User: The target is diadenosine tetraphosphate hydrolase from Leptospira.

Target sequence: MSKPFSADSLQHGNRKQKLLWKDLNEHSILNKLVDYNPFLAGTIPLDIDHGKSDVDILCEYSERKEFVSSLESSFDNLEGFEIIERYFQELPSILCRFKTEKFEYEIFAQTLPVSQQMGYVHFTIEGKILSIAGSEFKERIQTLKRDGWKTEEAFCKLLGVREDPYEFLFGLNFFPPENLIKFVLKSEFFLKKDK

Starting binder: DEDEDEEEDEDYEEFLRLAFVLYIKVARLLQETGGENGEKLRELLELLQELIDEILDGEPSRETRKEIKKLSRLLKEFIRKLRQQRSRRRRR

Predicted starting complex, target first:
Amino acid sequence: MSKPFSADSLQHGNRKQKLLWKDLNEHSILNKLVDYNPFLAGTIPLDIDHGKSDVDILCEYSERKEFVSSLESSFDNLEGFEIIERYFQELPSILCRFKTEKFEYEIFAQTLPVSQQMGYVHFTIEGKILSIAGSEFKERIQTLKRDGWKTEEAFCKLLGVREDPYEFLFGLNFFPPENLIKFVLKSEFFLKKDK
Amino acid sequence: DEDEDEEEDEDYEEFLRLAFVLYIKVARLLQETGGENGEKLRELLELLQELIDEILDGEPSRETRKEIKKLSRLLKEFIRKLRQQRSRRRRR
């Protein structure tokens, strides 16, 4: 569980994950992003998506104009193609959206290495928590997601976290693996006292 | 009296949560801090790890409770000093 999630794992996953694997390959999406260290994140690889979840891809770039040109040459022929440039937490960020027949994609990119991006850290921590906590926890996350909860808020709700969800989950990345396991197993979700 | 025992369990859970929160705050500051201040943060992180391990093994001793309160005060003072050394940005 210490290694990052690989998109190759999708081909062995649930039905939507297998469909995503096929769609990614049919359109060569990750290959077209190869120079920008693409990372498949979001709820679909974690099996906590609800029916309309986008496919989220994280990238890193060094030269803005080169990256934007690469996105245009690779994806501007796809339905709904758009590029939005904005600041996220004081960092320049680029969002690129488009659709295939089966999926809606959102590429999020910063000059920050992918492994340091908020989305990457949240994804990997959420994956580790799901692995530690098991299927009942995952089902409760899926229920909260269907009820409209944001992913990070749902995790922190079940864990009993009172702090800001995005900051707290980001901070869990600094726990040694043993501490993360103990934190999860001693969290509010696993308390057995009857109230 | 089970209600009194449950109040002690709630105190334990709050204390454990405080220790985890302190750990996370120190770890995040360490990512942004180098040099002598970074070395001090590493020492704090190691001490917090030892205290967390003790708390996870059972109820914290009186000494462990004092140490966590001391570390909370030291962290506040350390953050204040870092703000004086850093003029441009504040992190939470």
């Amino acid at each position: 569980m210490s290694k990052p999630f690989s998109a190759d794992s999708l081909q062995h996953g649930n039905r939507k994950q297998k469909l995503l694997w096929k769609d990614l390959n049919e359109h060569s999406i990750l290959n077209k992003l190869v120079d920008y260290n693409p990372f498949l994140a979001g709820t679909i690889p974690l099996d906590i998506d609800h029916g309309k979840s986008d496919v989220d891809i994280l990238c890193e770039y060094s030269e803005r104009k080169e990256f934007v040109s690469s996105l245009e040459s690779s994806f501007d022929n796809l339905e709904g193609f758009e590029i939005i440039e904005r600041y996220f937490q004081e960092l320049p960020s680029i969002l690129c959206r488009f659709k295939t027949e089966k999926f809606e994609y959102e590429i999020f990119a910063q000059t920050l290495p992918v492994s340091q991006q908020m989305g990457y850290v949240h994804f990997t921590i959420e994956g580790k928590i799901l692995s530690i906590a098991g299927s009942e926890f995952k089902e409760r996350i899926q229920t909260l997601k269907r009820d409209g909860w944001k992913t990070e808020e749902a995790f922190c709700k079940l864990l009993g976290v009172r702090e800001d969800p995005y900051e707290f989950l980001f901070g869990l990345n600094f726990f040694p693996p043993e501490n993360l396991i103990k934190f999860v197993l001693k969290s509010e979700f696993f308390l057995k006292k009857d109230k | 009296d089970e209600d009194e025992d449950e109040e002690e369990d709630e105190d334990y859970e709050e204390f454990l949560r405080l220790a985890f929160v302190l750990y996370i705050k120190v770890a995040r500051l360490l990512q942004e801090t180098g040099g002598e201040n970074g070395e001090k943060l590493r020492e704090l992180l190691e001490l917090l790890q030892e205290l967390i391990d003790e708390i996870l093994d059972g109820e914290p001793s009186r000494e462990t409770r004092k140490e966590i309160k001391k570390l909370s005060r030291l962290l506040k003072e350390f953050i204040r000093k870092l703000r004086q050394q850093r003029s441009r940005r504040r992190r939470r």

Model: All structures and outcomes here are computed predictions, untested by experiment.

User: The template is the best binder so far, initially this one. What is your verdict on mutating it I to N at position 24, Q to L at 31 and R to E at 89?

Model: Strongly unfavourable; predicted binding falls sharply. In the template, helix 2 sets I24 against target F168, G171 and F175, and Q31 against F174; R89 has no steady partner. The variant cannot be placed reliably, leaving the cause unclear.

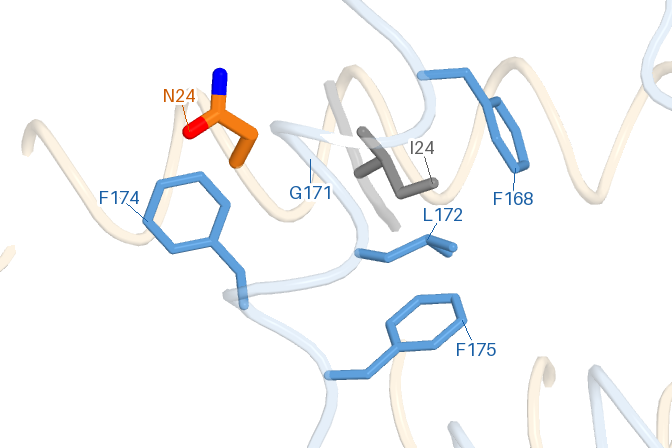
I to N at 24, overlaid on the template's pose near target F168, G171 and F175, with old side chains gray, new ones orange and target residues blue. In every panel, a dashed line is a polar contact in that particular model; the discussion ignores those that don't recur across predictions.

User: Which way does affinity shift with V to R at position 21, R to S at 28 and Q to W at 31?

Model: Downward, by prediction, and the binding position becomes uncertain. Binder V21 touches target E163, while R28 forms a salt bridge with E167 and covers F170 and F174. Short, neutral serine probably cannot replace that arginine.

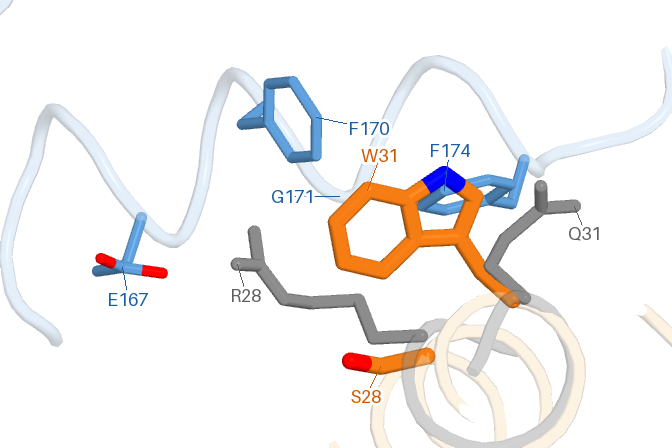
Q to W at 31 and R to S at 28, overlaid on the template's pose near target E167, F170 and F174.

User: Keep or toss I to T at position 24, Q to Y at 49 and R to H at 92?

Model: Toss; modelled binding worsens. The mutations shrink binder I24, replace helix 3's Q49, which hydrogen-bonds to target N179, and alter the free tail. Without a dependable pose, none can be singled out.

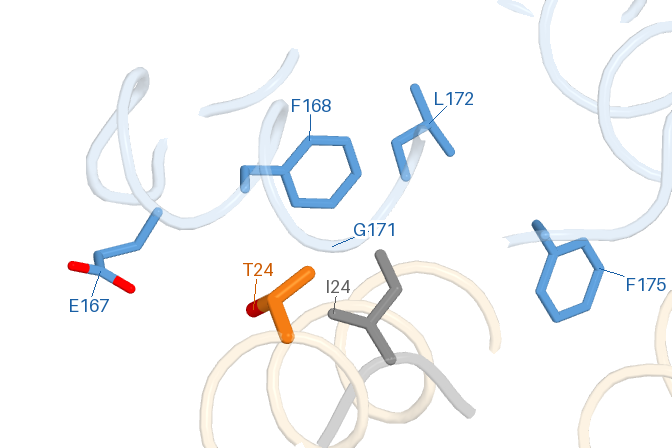
I to T at 24, near target F168, G171 and F175.

User: Your verdict on V to R at position 21, Y to H at 23 and A to V at 27?

Model: Strongly favourable; predicted binding rises greatly, and this becomes the template. Binder H23 keeps tyrosine's contact with target F175 and adds F174, V27 reaches F170 as well as F174, and R21 only grazes E163. The binder shifts: its F20 gains target F168 and Q49 hydrogen-bonds to F174's backbone, while contacts with L191 and R162 are lost. A closer fit to the aromatic patch may explain the shared gain.

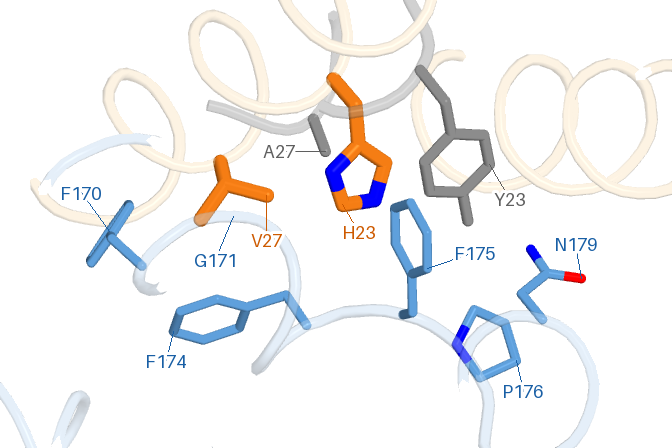
Y to H at 23 and A to V at 27, near target F170, F174 and F175.

User: Where does affinity go with I to F at position 52, D to E at 53 and D to P at 57?

Model: Steeply down, as computed. Binder F52 still meets target F175, but both aspartates' salt bridges to K182 disappear, as does D57's to K186. The longer E53 approaches target E178, probably causing repulsion, and proline may distort helix 3.

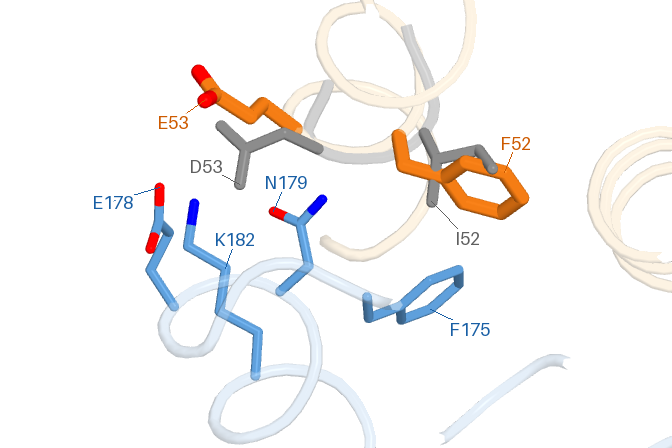
D to E at 53 and I to F at 52, near target F175, E178 and K182.

User: Keep or toss Q to D at position 31, Q to G at 49 and D to G at 53?

Model: Either; predicted binding hardly changes, so the template stays. Binder residue 31 leaves target F170, 49 retains only its backbone hydrogen bond to N179, and 53 loses the K182 bridge. These side chains seem dispensable, though new contacts, such as binder I24 with target F168, may compensate.

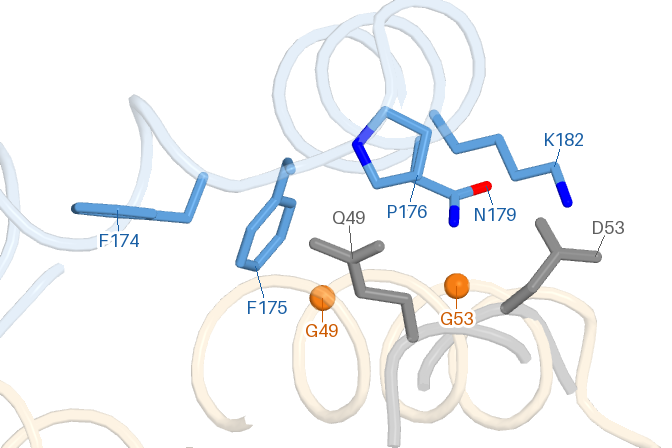
Q to G at 49 and D to G at 53, near target P176, N179 and K182.

User: How do you judge R to L at position 28, I to N at 52 and L to Q at 56?

Model: Very unfavourable; predicted binding drops heavily, with no trustworthy pose. Binder I52 rests on target F175, and L56 nestles among N179, K182 and F183. Polar amides probably suit those aromatic rings poorly, and L28 cannot pair with target E167.

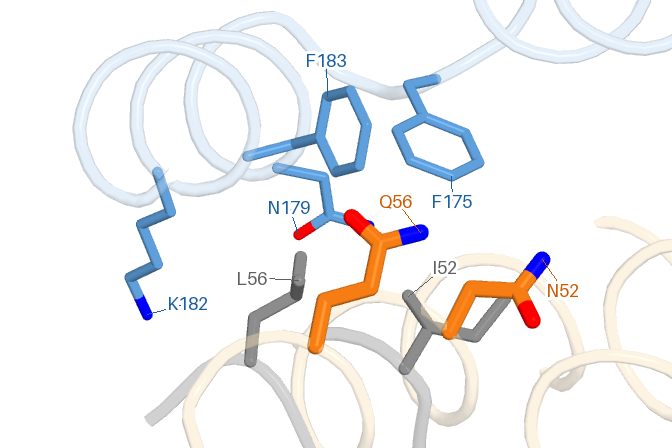
L to Q at 56 and I to N at 52, overlaid on the template's pose near target F175 and F183.

User: Predict the affinity shift for V to I at position 27, Q to Y at 31 and L to N at 56.

Model: Likely far downward, with placement unresolved. Binder V27 and Q31 both border target F170, where larger residues might crowd. Asparagine at 56 also removes hydrophobic surface facing target F183.

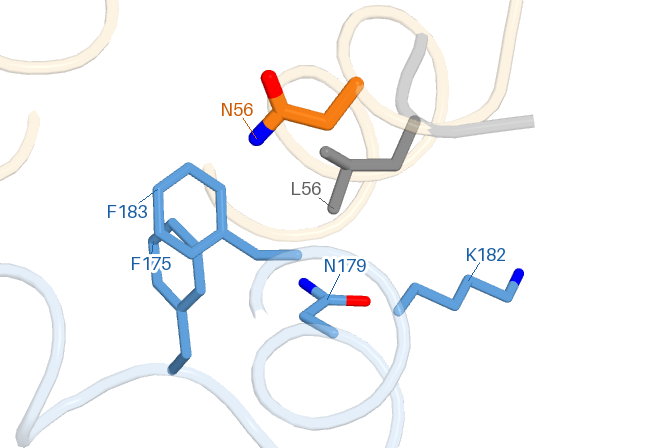
L to N at 56, overlaid on the template's pose near target N179, K182 and F183.

User: Keep or toss H to G at position 23, I to Y at 24 and L to V at 56?

Model: Toss; modelled binding is much worse, and no clear pose emerges. Glycine removes the binder's ring against target F174 and F175, tyrosine adds bulk where I24 skims G171, and valine shortens the reach toward F183. Any could contribute.

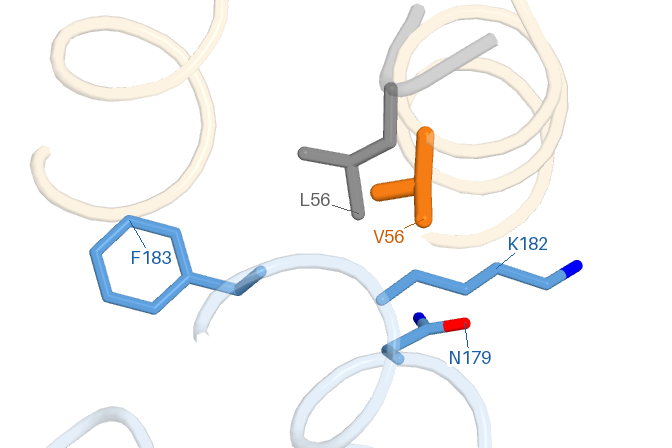
L to V at 56, near target N179, K182 and F183.

User: Your verdict on R to Y at position 17, Q to I at 49 and D to N at 53?

Model: Neutral; predicted binding is flat, and the template stands. Binder R17 pairs with target E163 but sits near positive R162; tyrosine instead lies against E163 and F168. Binder I49 keeps target P176 but loses the F174 hydrogen bond, while N53 swaps a salt bridge for hydrogen bonds to E178 and K182. The trades may cancel.

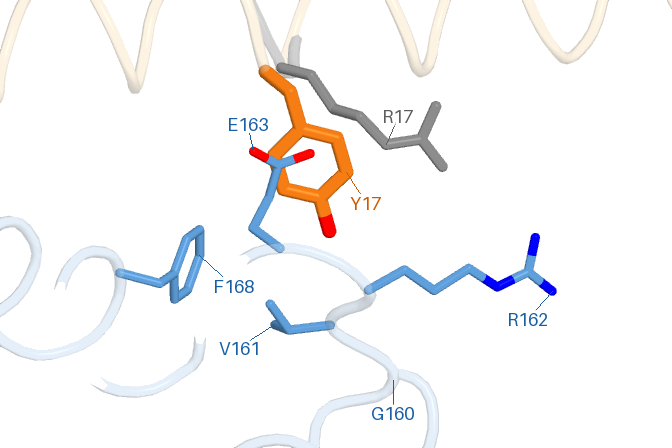
R to Y at 17, near target R162, E163 and F168.

User: Which way does affinity move with R to M at position 21, Q to K at 49 and I to V at 52?

Model: Far down, by prediction, without a settled pose. Binder residue 21 loses its charge near target E163, and 49 gains one beside P176. Valine at 52 may cover target F175 less well than isoleucine.

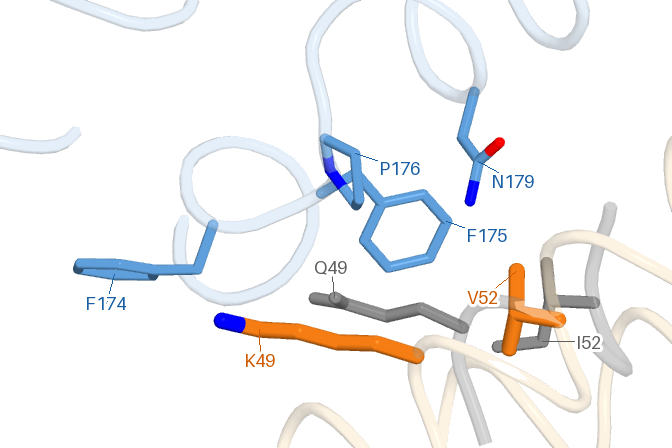
Q to K at 49 and I to V at 52, near target F175, P176 and N179.

User: Keep or toss R to M at position 17, I to V at 68 and R to Q at 92?

Model: Keep; predicted binding improves, giving a new template. Binder M17 lies against target E163 and F168 without arginine's repulsion from R162, and R21 now bridges to E163. Residues 68 and 92 make no lasting target contact, so methionine is the likeliest contributor. Tyrosine made similar contacts in a neutral step, however, so those alone don't explain the gain.

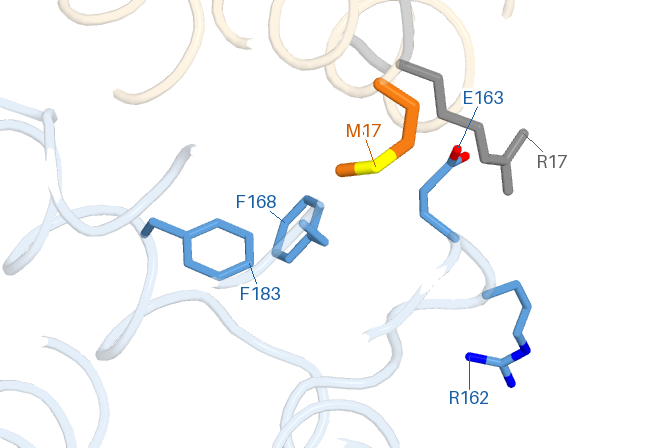
R to M at 17, near target R162, E163 and F168.

User: What verdict for R to A at position 21, I to N at 52 and L to M at 56?

Model: Strongly unfavourable; computed binding plunges, and placement is uncertain. Alanine cannot bridge to target E163, asparagine puts a polar group by F175, and methionine, though hydrophobic, may fit beside F183 less well than leucine.

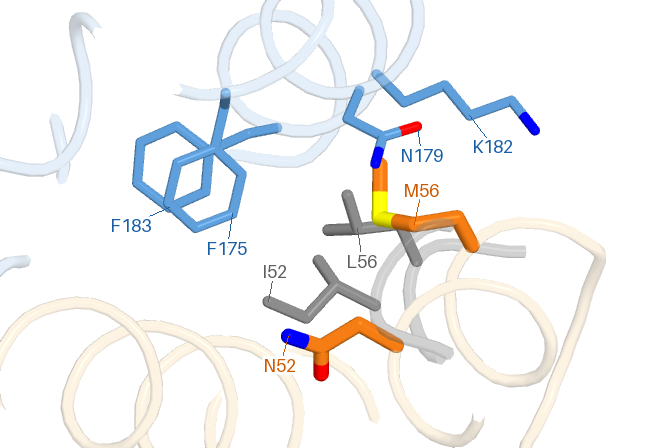
L to M at 56 and I to N at 52, near target F175, K182 and F183.

User: And the affinity shift for R to M at position 21, I to V at 24 and D to N at 57?

Model: Sharply downward, as modelled. Binder M21 still touches target E163, V24 meets E167, and N57 hydrogen-bonds to K182. The salt bridges from 21 and 57 are gone, suggesting those charges matter.

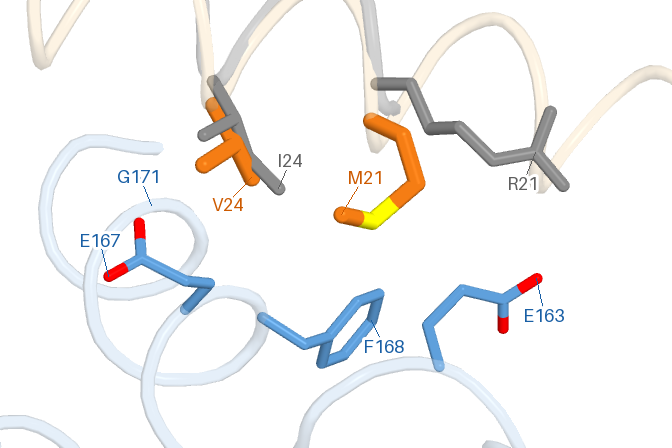
I to V at 24 and R to M at 21, near target E163 and E167.

User: Keep or toss R to K at position 21, I to T at 24 and D to E at 57?

Model: Either; predicted binding is about level, so the template remains. Binder K21 and E57 preserve the bridges to target E163 and K182, and T24 settles against G171. Compared with the previous step, this suggests charge matters more than exact length at 21 and 57.

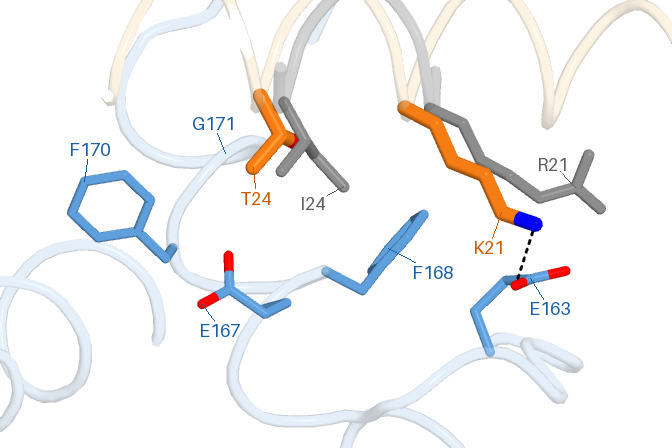
I to T at 24 and R to K at 21, near target E163 and G171.

User: Your verdict on F to W at position 20, D to E at 53 and L to N at 56?

Model: Very unfavourable; predicted binding falls far, with no reliable pose. Binder F20 sits among target F168, L172, F175 and F183, where tryptophan may be too large. The other mutations, both facing target K182, also appeared in earlier losing steps.

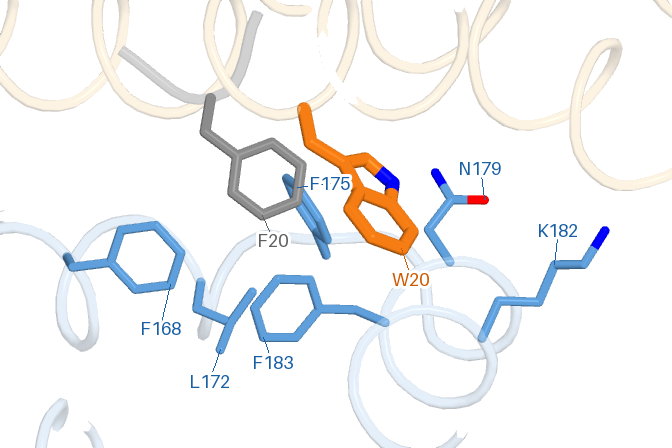
F to W at 20, near target F168, L172, F175 and F183.

User: Where does affinity head with F to I at position 20, I to N at 24 and Q to N at 49?

Model: Upward, by prediction, and this becomes the template. Binder I20 retains target F168, F175 and F183 but releases L172. Binder N24 rests against G171, which isoleucine only brushed, while N49 keeps P176 and N179 but loses the F174 hydrogen bond. Smaller side chains may seat better together. Since N24 also featured in the first step, its effect may depend on context.

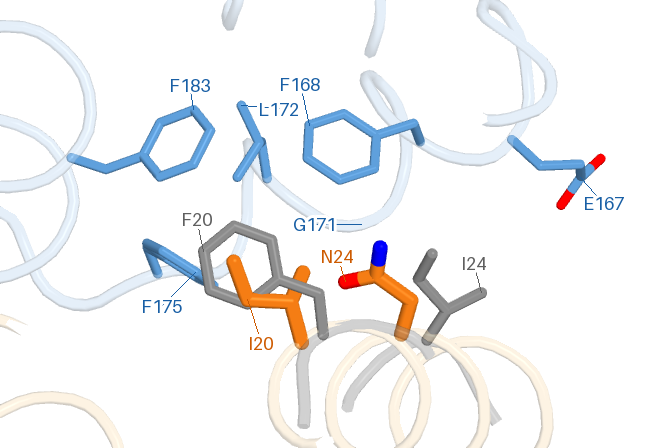
F to I at 20 and I to N at 24, near target F168, G171, F175 and F183.

User: Keep or toss N to E at position 24, I to F at 52 and D to E at 53?

Model: Toss; expected binding is much worse. Binder E24 leaves target G171 for F170 and acidic E167, while E53 loses the K182 salt bridge and approaches E178. Binder F52 still touches target F175. Like-charge repulsion is a plausible cause.

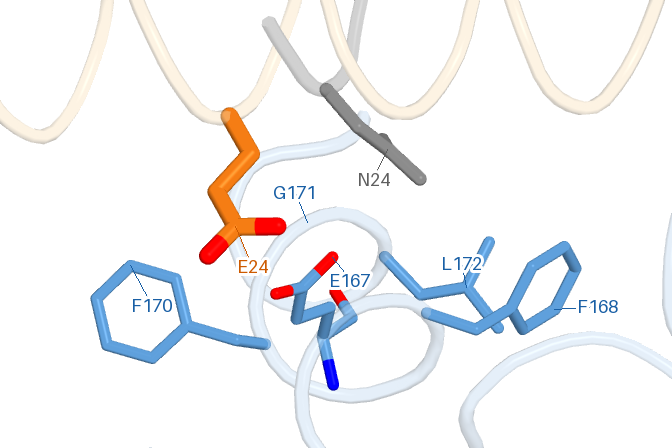
N to E at 24, near target E167, F170 and G171.

User: Which design is best overall, and what does this target want?

Model: The current template, with a confidently modelled interface and predicted binding far above the start's: DEDEDEEEDEDYEEFLMLAIRLHNKVVRLLQETGGENGEKLRELLELLNELIDEILDGEPSRETRKEVKKLSRLLKEFIRKLRQQRSRRRRQ

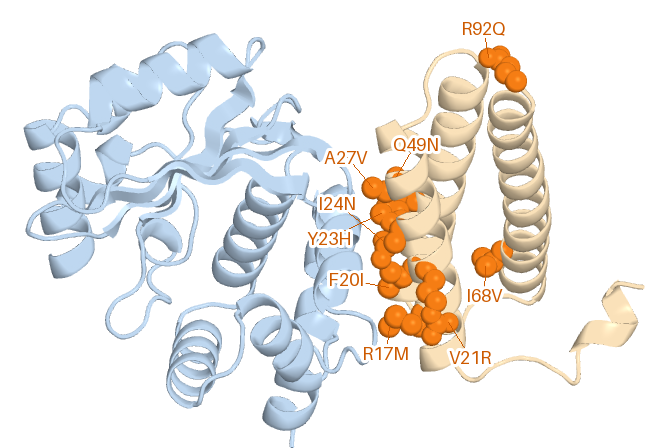
The final complex, with the target pale blue, the binder pale orange and side chains differing from the start as orange spheres.

The predictions favor compact side chains over the target's phenylalanine patch: binder I20 against F168, F175 and F183, H23 and V27 around F174, and M17 by F168. They favor retaining binder I52 against target F175 and L56 against F183; every step changing either fared much worse, though always alongside other mutations.

Around that core, they favor positive binder residues at 21 and 28, facing target E163 and E167, and a negative one at 57, facing K182. Binder position 24 suits something small and neutral against target G171, while 31, 49 and 53 allow some variation. The predictions argue against bulky rings at 20, 24 and 52, polar replacements at 52 and 56, and glutamate at 24 or 53, close to the target's own acidic residues.